Student: The target is an Lrp/AsnC ligand binding domain-containing protein from Rhodobacterales: MSTCVFIQIRCKPGTTYRVAEEIALRELHSELYSTSGDFDLLMKVYIPGGEDVGKYINDRLLDIDGIERSLTTMTYKVF

The starting binder is a nanobody: DVQLVESGGGLVQPGGSLRLSCAYSGSTSSVKAVDWYRQAPGKERELVAGIIWKGGGEADSTNYADSVKGRFTISRDSAKNTVYLQMNSLKPEDTAVYYCNARTVLGLELDSYWGQGTQVTVSS

The two are predicted to dock like this:
């Protein structure tokens, strides 16, 4: 069973396009949007069952140049 | 939180060398990567070099901008909570304020922190 999470990403100045392209190249997301506000991108990710969510995300984002901050929001129930 | 202090900048002749230091403090166990950036007058801040902790006895992952490859070397001493940038064969084009940026992992949150910068001037 997979777990759905939402990840808000704030990019360093001038990097949002590159970060989005790298996310797409690595096929990390099910959905990826540019957003207004304090974050630049919103990403929906399905995480394989049995994975440590924090480790799974961090291993795949830490080496993408241009990310200033990311916040992962867990989901538990679909209504 | 993580605080960063850069040092080692200065004035040097073309062909010379400098070693920059980035000392980090605070929540140091959360630091997983450090990058060096530079910003010349009138230009955007650009990535120069980066180092990522691999853990588990693996060698750290390093990367360099094409413009500095072969001349600059990034390294770390985790016992001293310090990352170094050895800059050799310096050129006038390397003149900039150099900033270090620490990337941290804490739970489900990635974050980054900047130092105040150190000036490097390569006079022709």
């Amino acid at each position: 069973m997979s777990t759905c999470v939402f990840i808000q990403i704030r990019c360093k100045p001038g990097t949002t396009y590159r970060v989005a392209e790298e996310i797409a190249l690595r096929e990390l997301h099910s959905e990826l949007y540019s957003t207004s506000g304090d974050f630049d991108l919103l990403m929906k990710v399905y995480i394989p069952g049995g994975e440590d969510v924090g480790k799974y995300i961090n291993d795949r984002l830490l080496d993408i140049d241009g990310i200033e901050r990311s916040l992962t929001t867990m989901t538990y129930k679909v209504f | 939180d993580v605080q960063l202090v850069e040092s080692g900048g200065g004035l040097v002749q073309p062909g010379g060398s400098l070693r920059l230091s980035c000392a980090y403090s605070g929540s140091t166990s959360s630091v997983k990567a450090v990058d060096w950036y530079r910003q010349a007058p009138g230009k955007e801040r650009e990535l120069v070099a980066g180092i990522i902790w691999k853990g588990g006895g693996e060698a750290d992952s390093t990367n360099y901008a094409d413009s500095v490859k072969g001349r600059f070397t990034i390294s770390r001493d985790s016992a001293k909570n310090t990352v170094y940038l050895q800059m050799n064969s310096l050129k006038p084009e390397d003149t900039a304020v150099y900033y270090c940026n620490a990337r941290t992992v804490l739970g489900l949150e990635l974050d980054s922190y900047w130092g105040q910068g150190t000036q490097v001037t390569v006079s022709s």

What is the site like?

Tutor: The target offers helical residues, including Val53, Asn58, Leu61, Leu62 and Asp63, a loop carrying Asp65, and a strand from Glu68 to Met74, along which the binder's CDR3 loop lies. Numbering is sequential along each chain, not by an antibody scheme. All structures and binding outcomes here are computed, not measured. Each mutant alters the baseline, the best binder so far.

Student: True or false: leucine 110 to lysine, in CDR3, is predicted to weaken binding.

Tutor: True, greatly. Leu110 rests against the target's Leu61 and Leu62 while its backbone hydrogen-bonds to Ser70. With lysine, no reliable bound arrangement emerges, probably because a charge suits that greasy patch poorly.

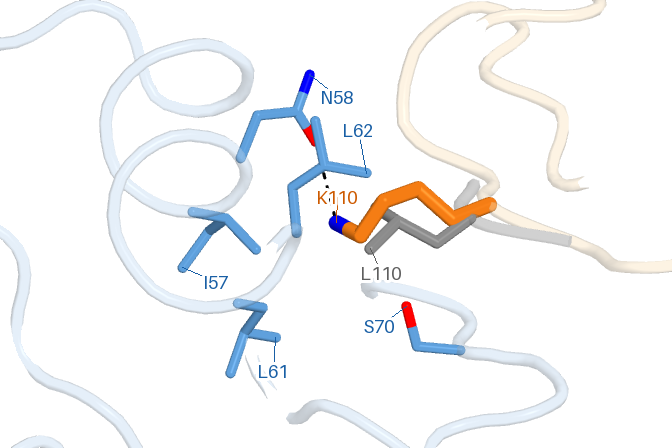
Binder leucine 110 (gray, old) to lysine (orange, new), with target Ile57, Asn58, Leu61, Leu62 and Ser70 (blue). The close-ups each come from a single predicted structure, whose polar contacts are dashed; some don't hold up in repeat predictions, and the text doesn't count them.

Student: Could you help me understand how isoleucine 52 to arginine, in CDR2, affects recognition?

Tutor: Predicted recognition improves, making this the baseline. Isoleucine merely touches the target's Leu62 and Asp63, whereas arginine forms a salt bridge with Asp63, a plausible source of the gain. The binder's Tyr37 and Lys54 also gain backbone hydrogen bonds to the target's Asp65 and Asp59, respectively.

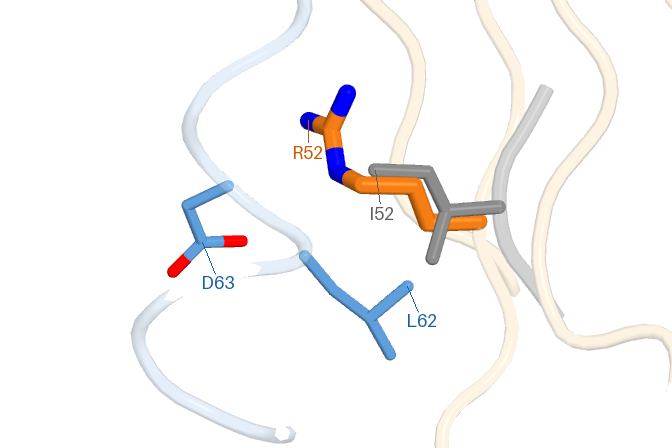
Binder isoleucine 52 to arginine, with target Leu62 and Asp63.

Student: Will the target be bound less tightly after glutamate 109 to leucine?

Tutor: Yes, in the prediction. Leucine keeps this CDR3 position's contact with the target's Leu71 and touches Arg69, but cannot replace glutamate's salt bridge to that arginine, which likely explains the loss.

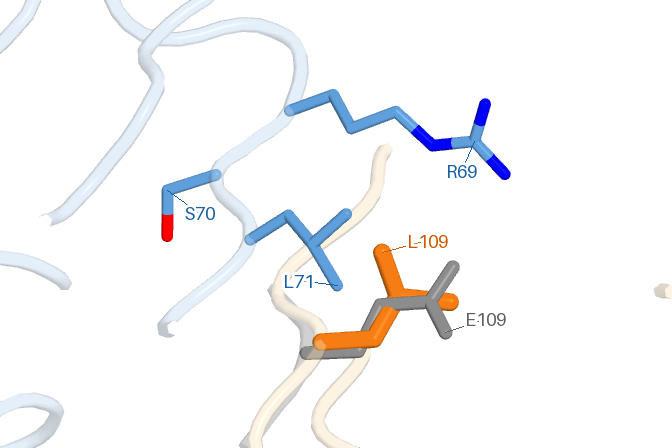
Binder glutamate 109 to leucine, with target Arg69, Ser70 and Leu71.

Student: Up, down or flat: binding after arginine 103 to leucine, also in CDR3?

Tutor: Up, as modelled, so the baseline now carries Arg52 and Leu103. Arginine's hydrogen bonds to the target backbone at Leu62 and Ile64 disappear, while contact with Leu62 remains. Leucine may suit that hydrophobic neighbour better, but the contacts alone don't explain the gain.

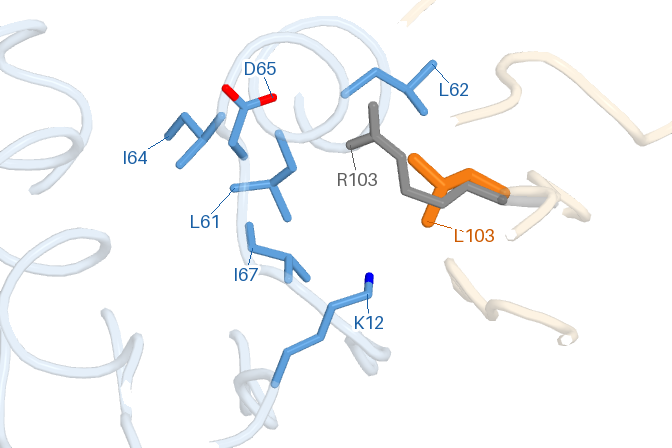
Binder arginine 103 to leucine, with target Lys12, Leu61, Leu62, Ile64, Asp65 and Ile67.

Student: Is leucine 110 to arginine tolerated without loss of affinity?

Tutor: No, predicted affinity falls sharply. As with lysine, the binder finds no convincing placement, suggesting again that a long, charged side chain cannot settle against the target's Leu61 and Leu62.

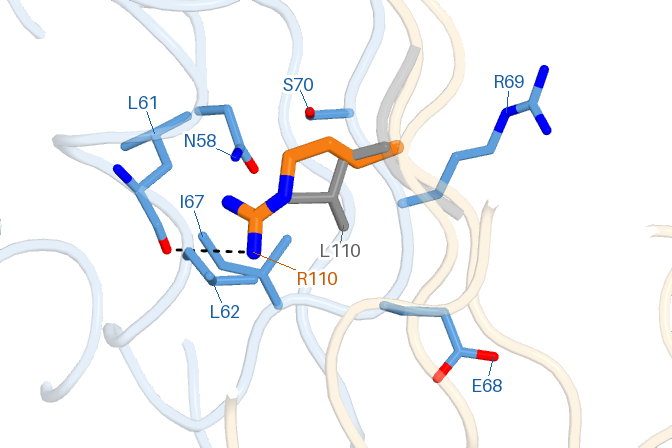
Binder leucine 110 to arginine, with target Asn58, Leu61, Leu62 and Ile67 through Ser70.

Student: True or false: lysine 32 to tryptophan, in CDR1, makes a weaker binder.

Tutor: True, it is predicted to be much weaker. Both residues touch the target's Leu62, but the binder's Lys54 loses its salt bridge to the target's Asp63. The bulky ring may disturb the neighbouring loop, and removing a positive charge near acidic residues could also hurt.

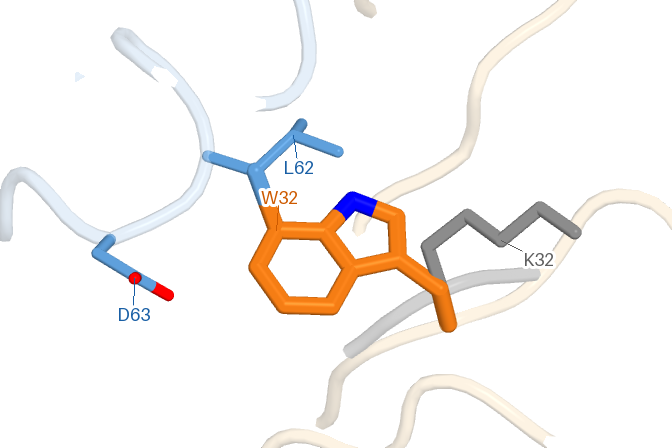
Binder lysine 32 to tryptophan, with target Leu62 and Asp63.

Student: What does leucine 110 to serine do to recognition?

Tutor: Modelled recognition suffers badly. Serine adds hydrogen bonds to the target's Ser70 but gives up Leu61 and Leu62, and the binder's Gly107 loses its hydrogen bond to the target's Asn58. The new polar contacts apparently cannot repay the lost hydrophobic packing.

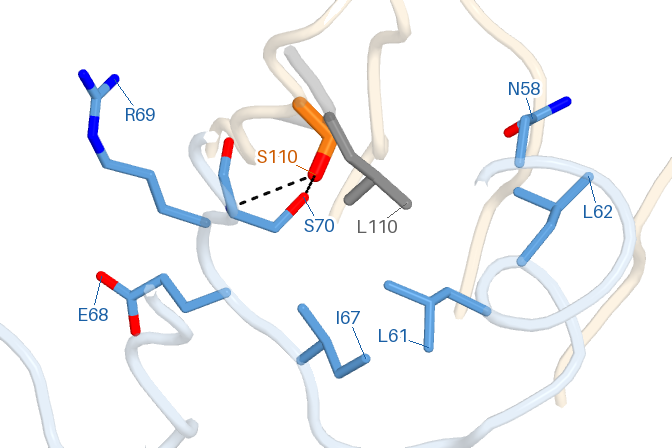
Binder leucine 110 to serine, with target Asn58, Leu61, Leu62 and Ile67 through Ser70.

Student: Does leucine 110 to isoleucine loosen the hold on the target?

Tutor: No, the predicted hold is about equal. Isoleucine, similarly sized and greasy, preserves the contacts with the target's Leu61, Leu62 and Ser70, and also reaches Asn58. The baseline keeps leucine.

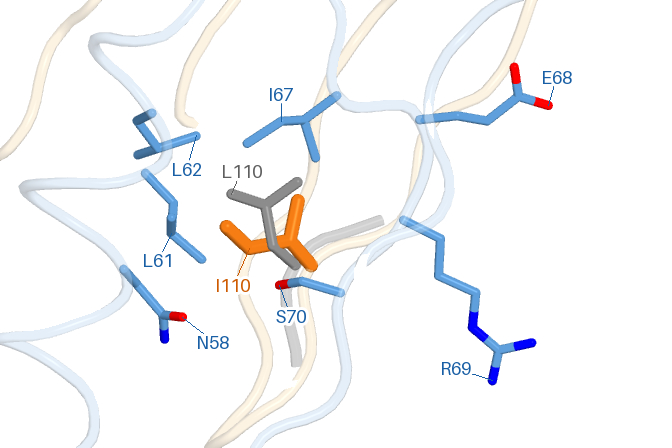
Binder leucine 110 to isoleucine, with target Asn58, Leu61, Leu62 and Ile67 through Ser70.

Student: Up, down or flat after leucine 110 to threonine?

Tutor: Far down, by prediction. Threonine branches like isoleucine but behaves like serine, hydrogen-bonding to the target's Ser70 and leaving Leu61 and Leu62. It seems too short and polar to cover them.

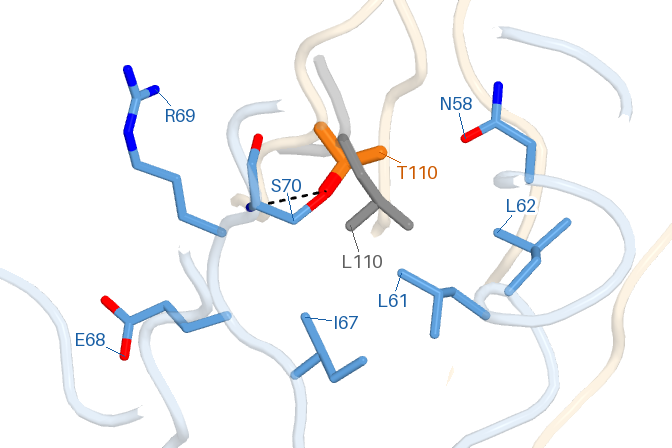
Binder leucine 110 to threonine, with target Asn58, Leu61, Leu62 and Ile67 through Ser70.

Student: Can the binder take arginine 52 to tryptophan without losing affinity?

Tutor: No, the expected loss is large. In this baseline, Arg52 bonds to the target's Leu62 backbone and pairs with Asp65. Tryptophan only leans on the target's Asp63, and the binder's Lys54 loses its salt bridge there. Arginine outperforming both isoleucine and tryptophan suggests that this acidic patch rewards positive charge.

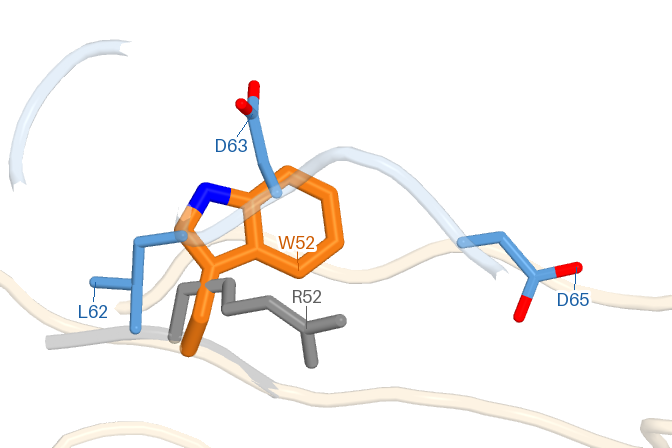
Binder arginine 52 to tryptophan, with target Leu62, Asp63 and Asp65.

Student: True or false: leucine 108 to asparagine, in CDR3, weakens binding.

Tutor: True, according to the prediction. Asparagine retains the backbone hydrogen bond and contact with the target's Thr72, but loses Val53 and Met74. Those nonpolar side chains probably prefer a hydrophobic partner.

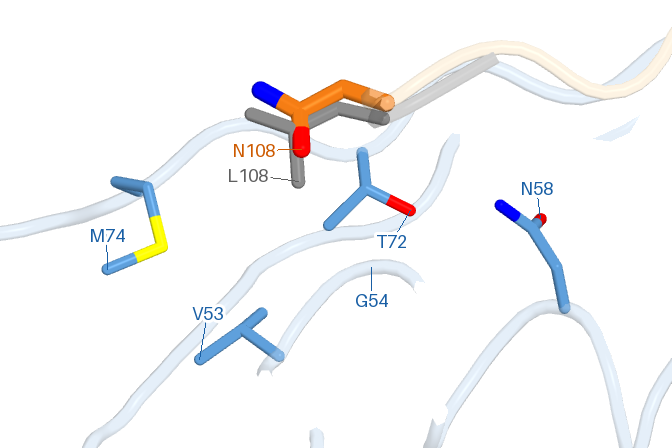
Binder leucine 108 to asparagine, with target Val53, Gly54, Asn58, Thr72 and Met74.

Student: How does aspartate 111 to lysine, further along CDR3, affect recognition?

Tutor: Predicted recognition looks essentially the same, so aspartate stays. The salt bridge to the target's Arg69 goes, though lysine still touches that residue. New hydrogen bonds, from binder Ser112 to target Glu68 and binder Asn63 to target Asp65, may compensate.

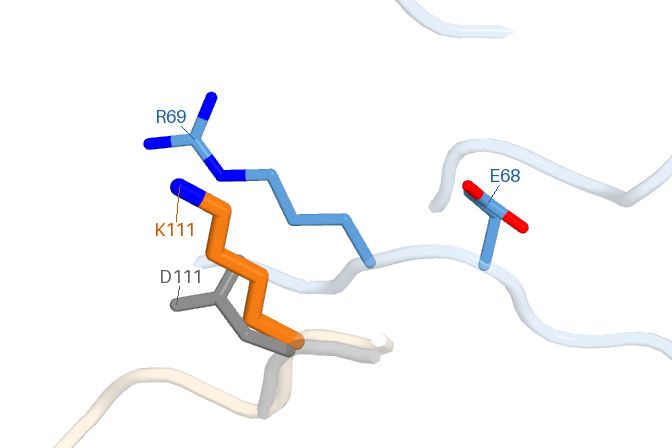
Binder aspartate 111 to lysine, with target Glu68 and Arg69.

Student: Is the target held less tightly after valine 34 to isoleucine?

Tutor: No, about as tightly in the model. Neither side chain at this CDR1 position makes lasting contact with the target, so little change makes sense. Valine stays.

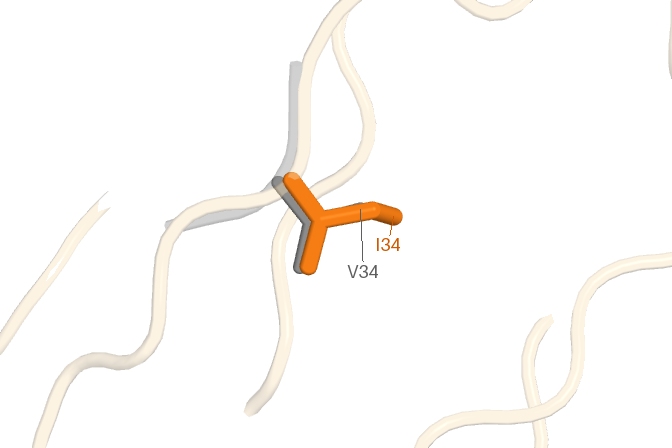
Binder valine 34 to isoleucine, with no target residue close enough to draw.

Student: Up, down or flat for leucine 110 to tyrosine?

Tutor: Steeply down, as computed. Tyrosine still touches the target's Leu61 and Leu62 and adds a hydrogen bond to Asn58. However, the binder's Lys54 loses its salt bridge, and its Leu103 and Val105 lose packing contacts. The larger ring may force the surrounding interface to shift.

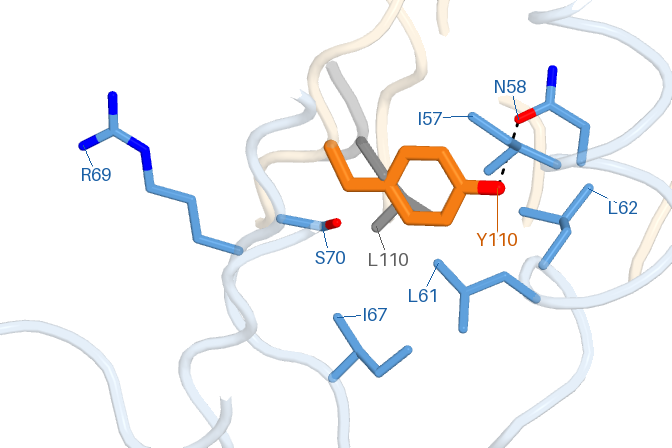
Binder leucine 110 to tyrosine, with target Ile57, Asn58, Leu61, Leu62, Ile67, Arg69 and Ser70.

Student: Is alanine 33 to arginine, in CDR1, tolerated without loss of affinity?

Tutor: Yes, predicted affinity even improves, and this becomes the baseline. Alanine only grazes the target's Leu62, while arginine hydrogen-bonds to its backbone and forms a salt bridge with Asp65. The binder's Arg52 now pairs with the target's Asp63, and an unfavourable approach between binder Asp35 and target Asp65 disappears. Better charge matching is the likely benefit.

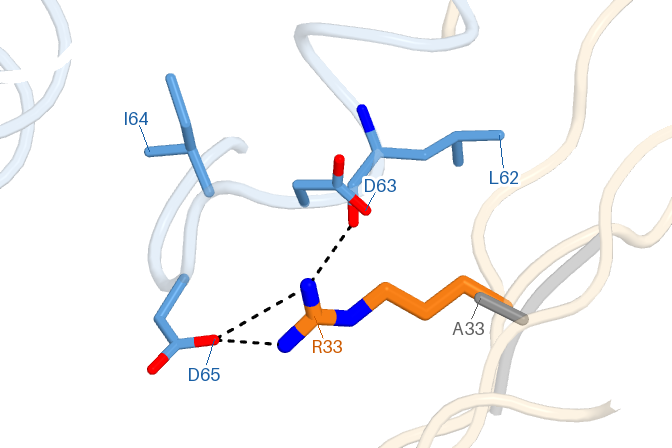
Binder alanine 33 to arginine, with target Leu62, Asp63, Ile64 and Asp65.

Student: True or false: leucine 108 to proline makes a weaker binder.

Tutor: True, predicted binding weakens. Proline still touches the target's Thr72, but it has no backbone NH to donate, and that hydrogen bond vanishes. Like asparagine, it also loses Val53 and Met74, which points to that packing as important.

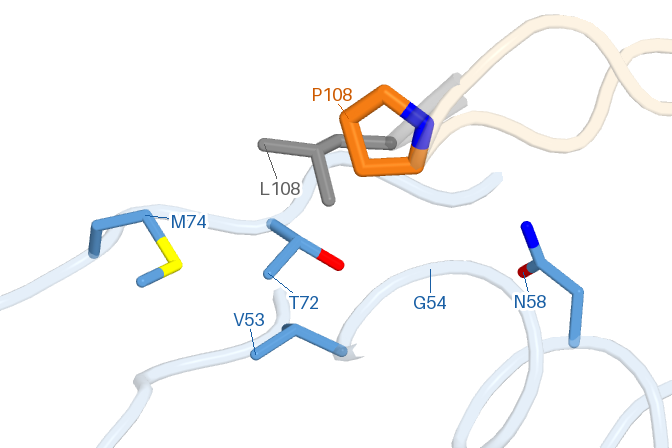
Binder leucine 108 to proline, with target Val53, Gly54, Asn58, Thr72 and Met74.

Student: Which design comes out best overall?

Tutor: The one combining isoleucine 52 to arginine, arginine 103 to leucine and alanine 33 to arginine. It is predicted to bind far better than the start, with a confidently modelled interface.

Its sequence is: DVQLVESGGGLVQPGGSLRLSCAYSGSTSSVKRVDWYRQAPGKERELVAGIRWKGGGEADSTNYADSVKGRFTISRDSAKNTVYLQMNSLKPEDTAVYYCNALTVLGLELDSYWGQGTQVTVSS

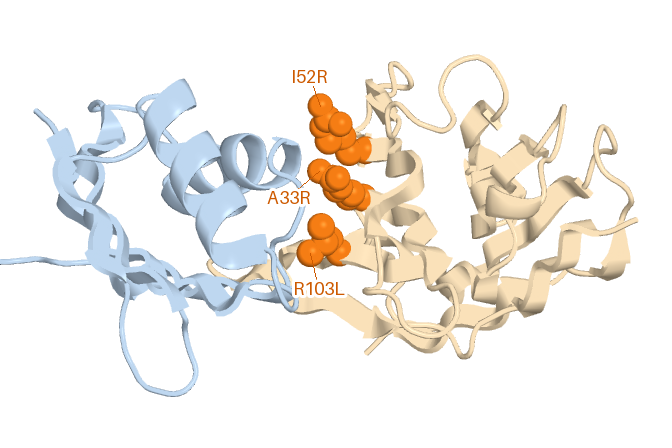
The final complex, with the target pale blue, the binder pale orange and side chains that differ from the start as orange spheres.

Student: So what does this target want from a binder?

Tutor: The predictions favor a CDR3 whose backbone pairs with the target's strand at Glu68, Ser70 and Thr72. Binder position 110 needs a medium-sized hydrophobic side chain, leucine or isoleucine, by the target's Leu61 and Leu62, and position 108 favors leucine against Val53 and Met74. Glutamate at 109 suits the target's Arg69, while the charge at 111 seems to matter less. Arginines at binder positions 33 and 52, supported by Lys54, complement the target's Asp63 and Asp65. Leucine is favored over arginine at 103, for reasons that remain unclear.

The predictions argue against charged, small polar or bulky aromatic residues at 110, asparagine or proline at 108, removing the acid at 109, and tryptophan at 32 or 52.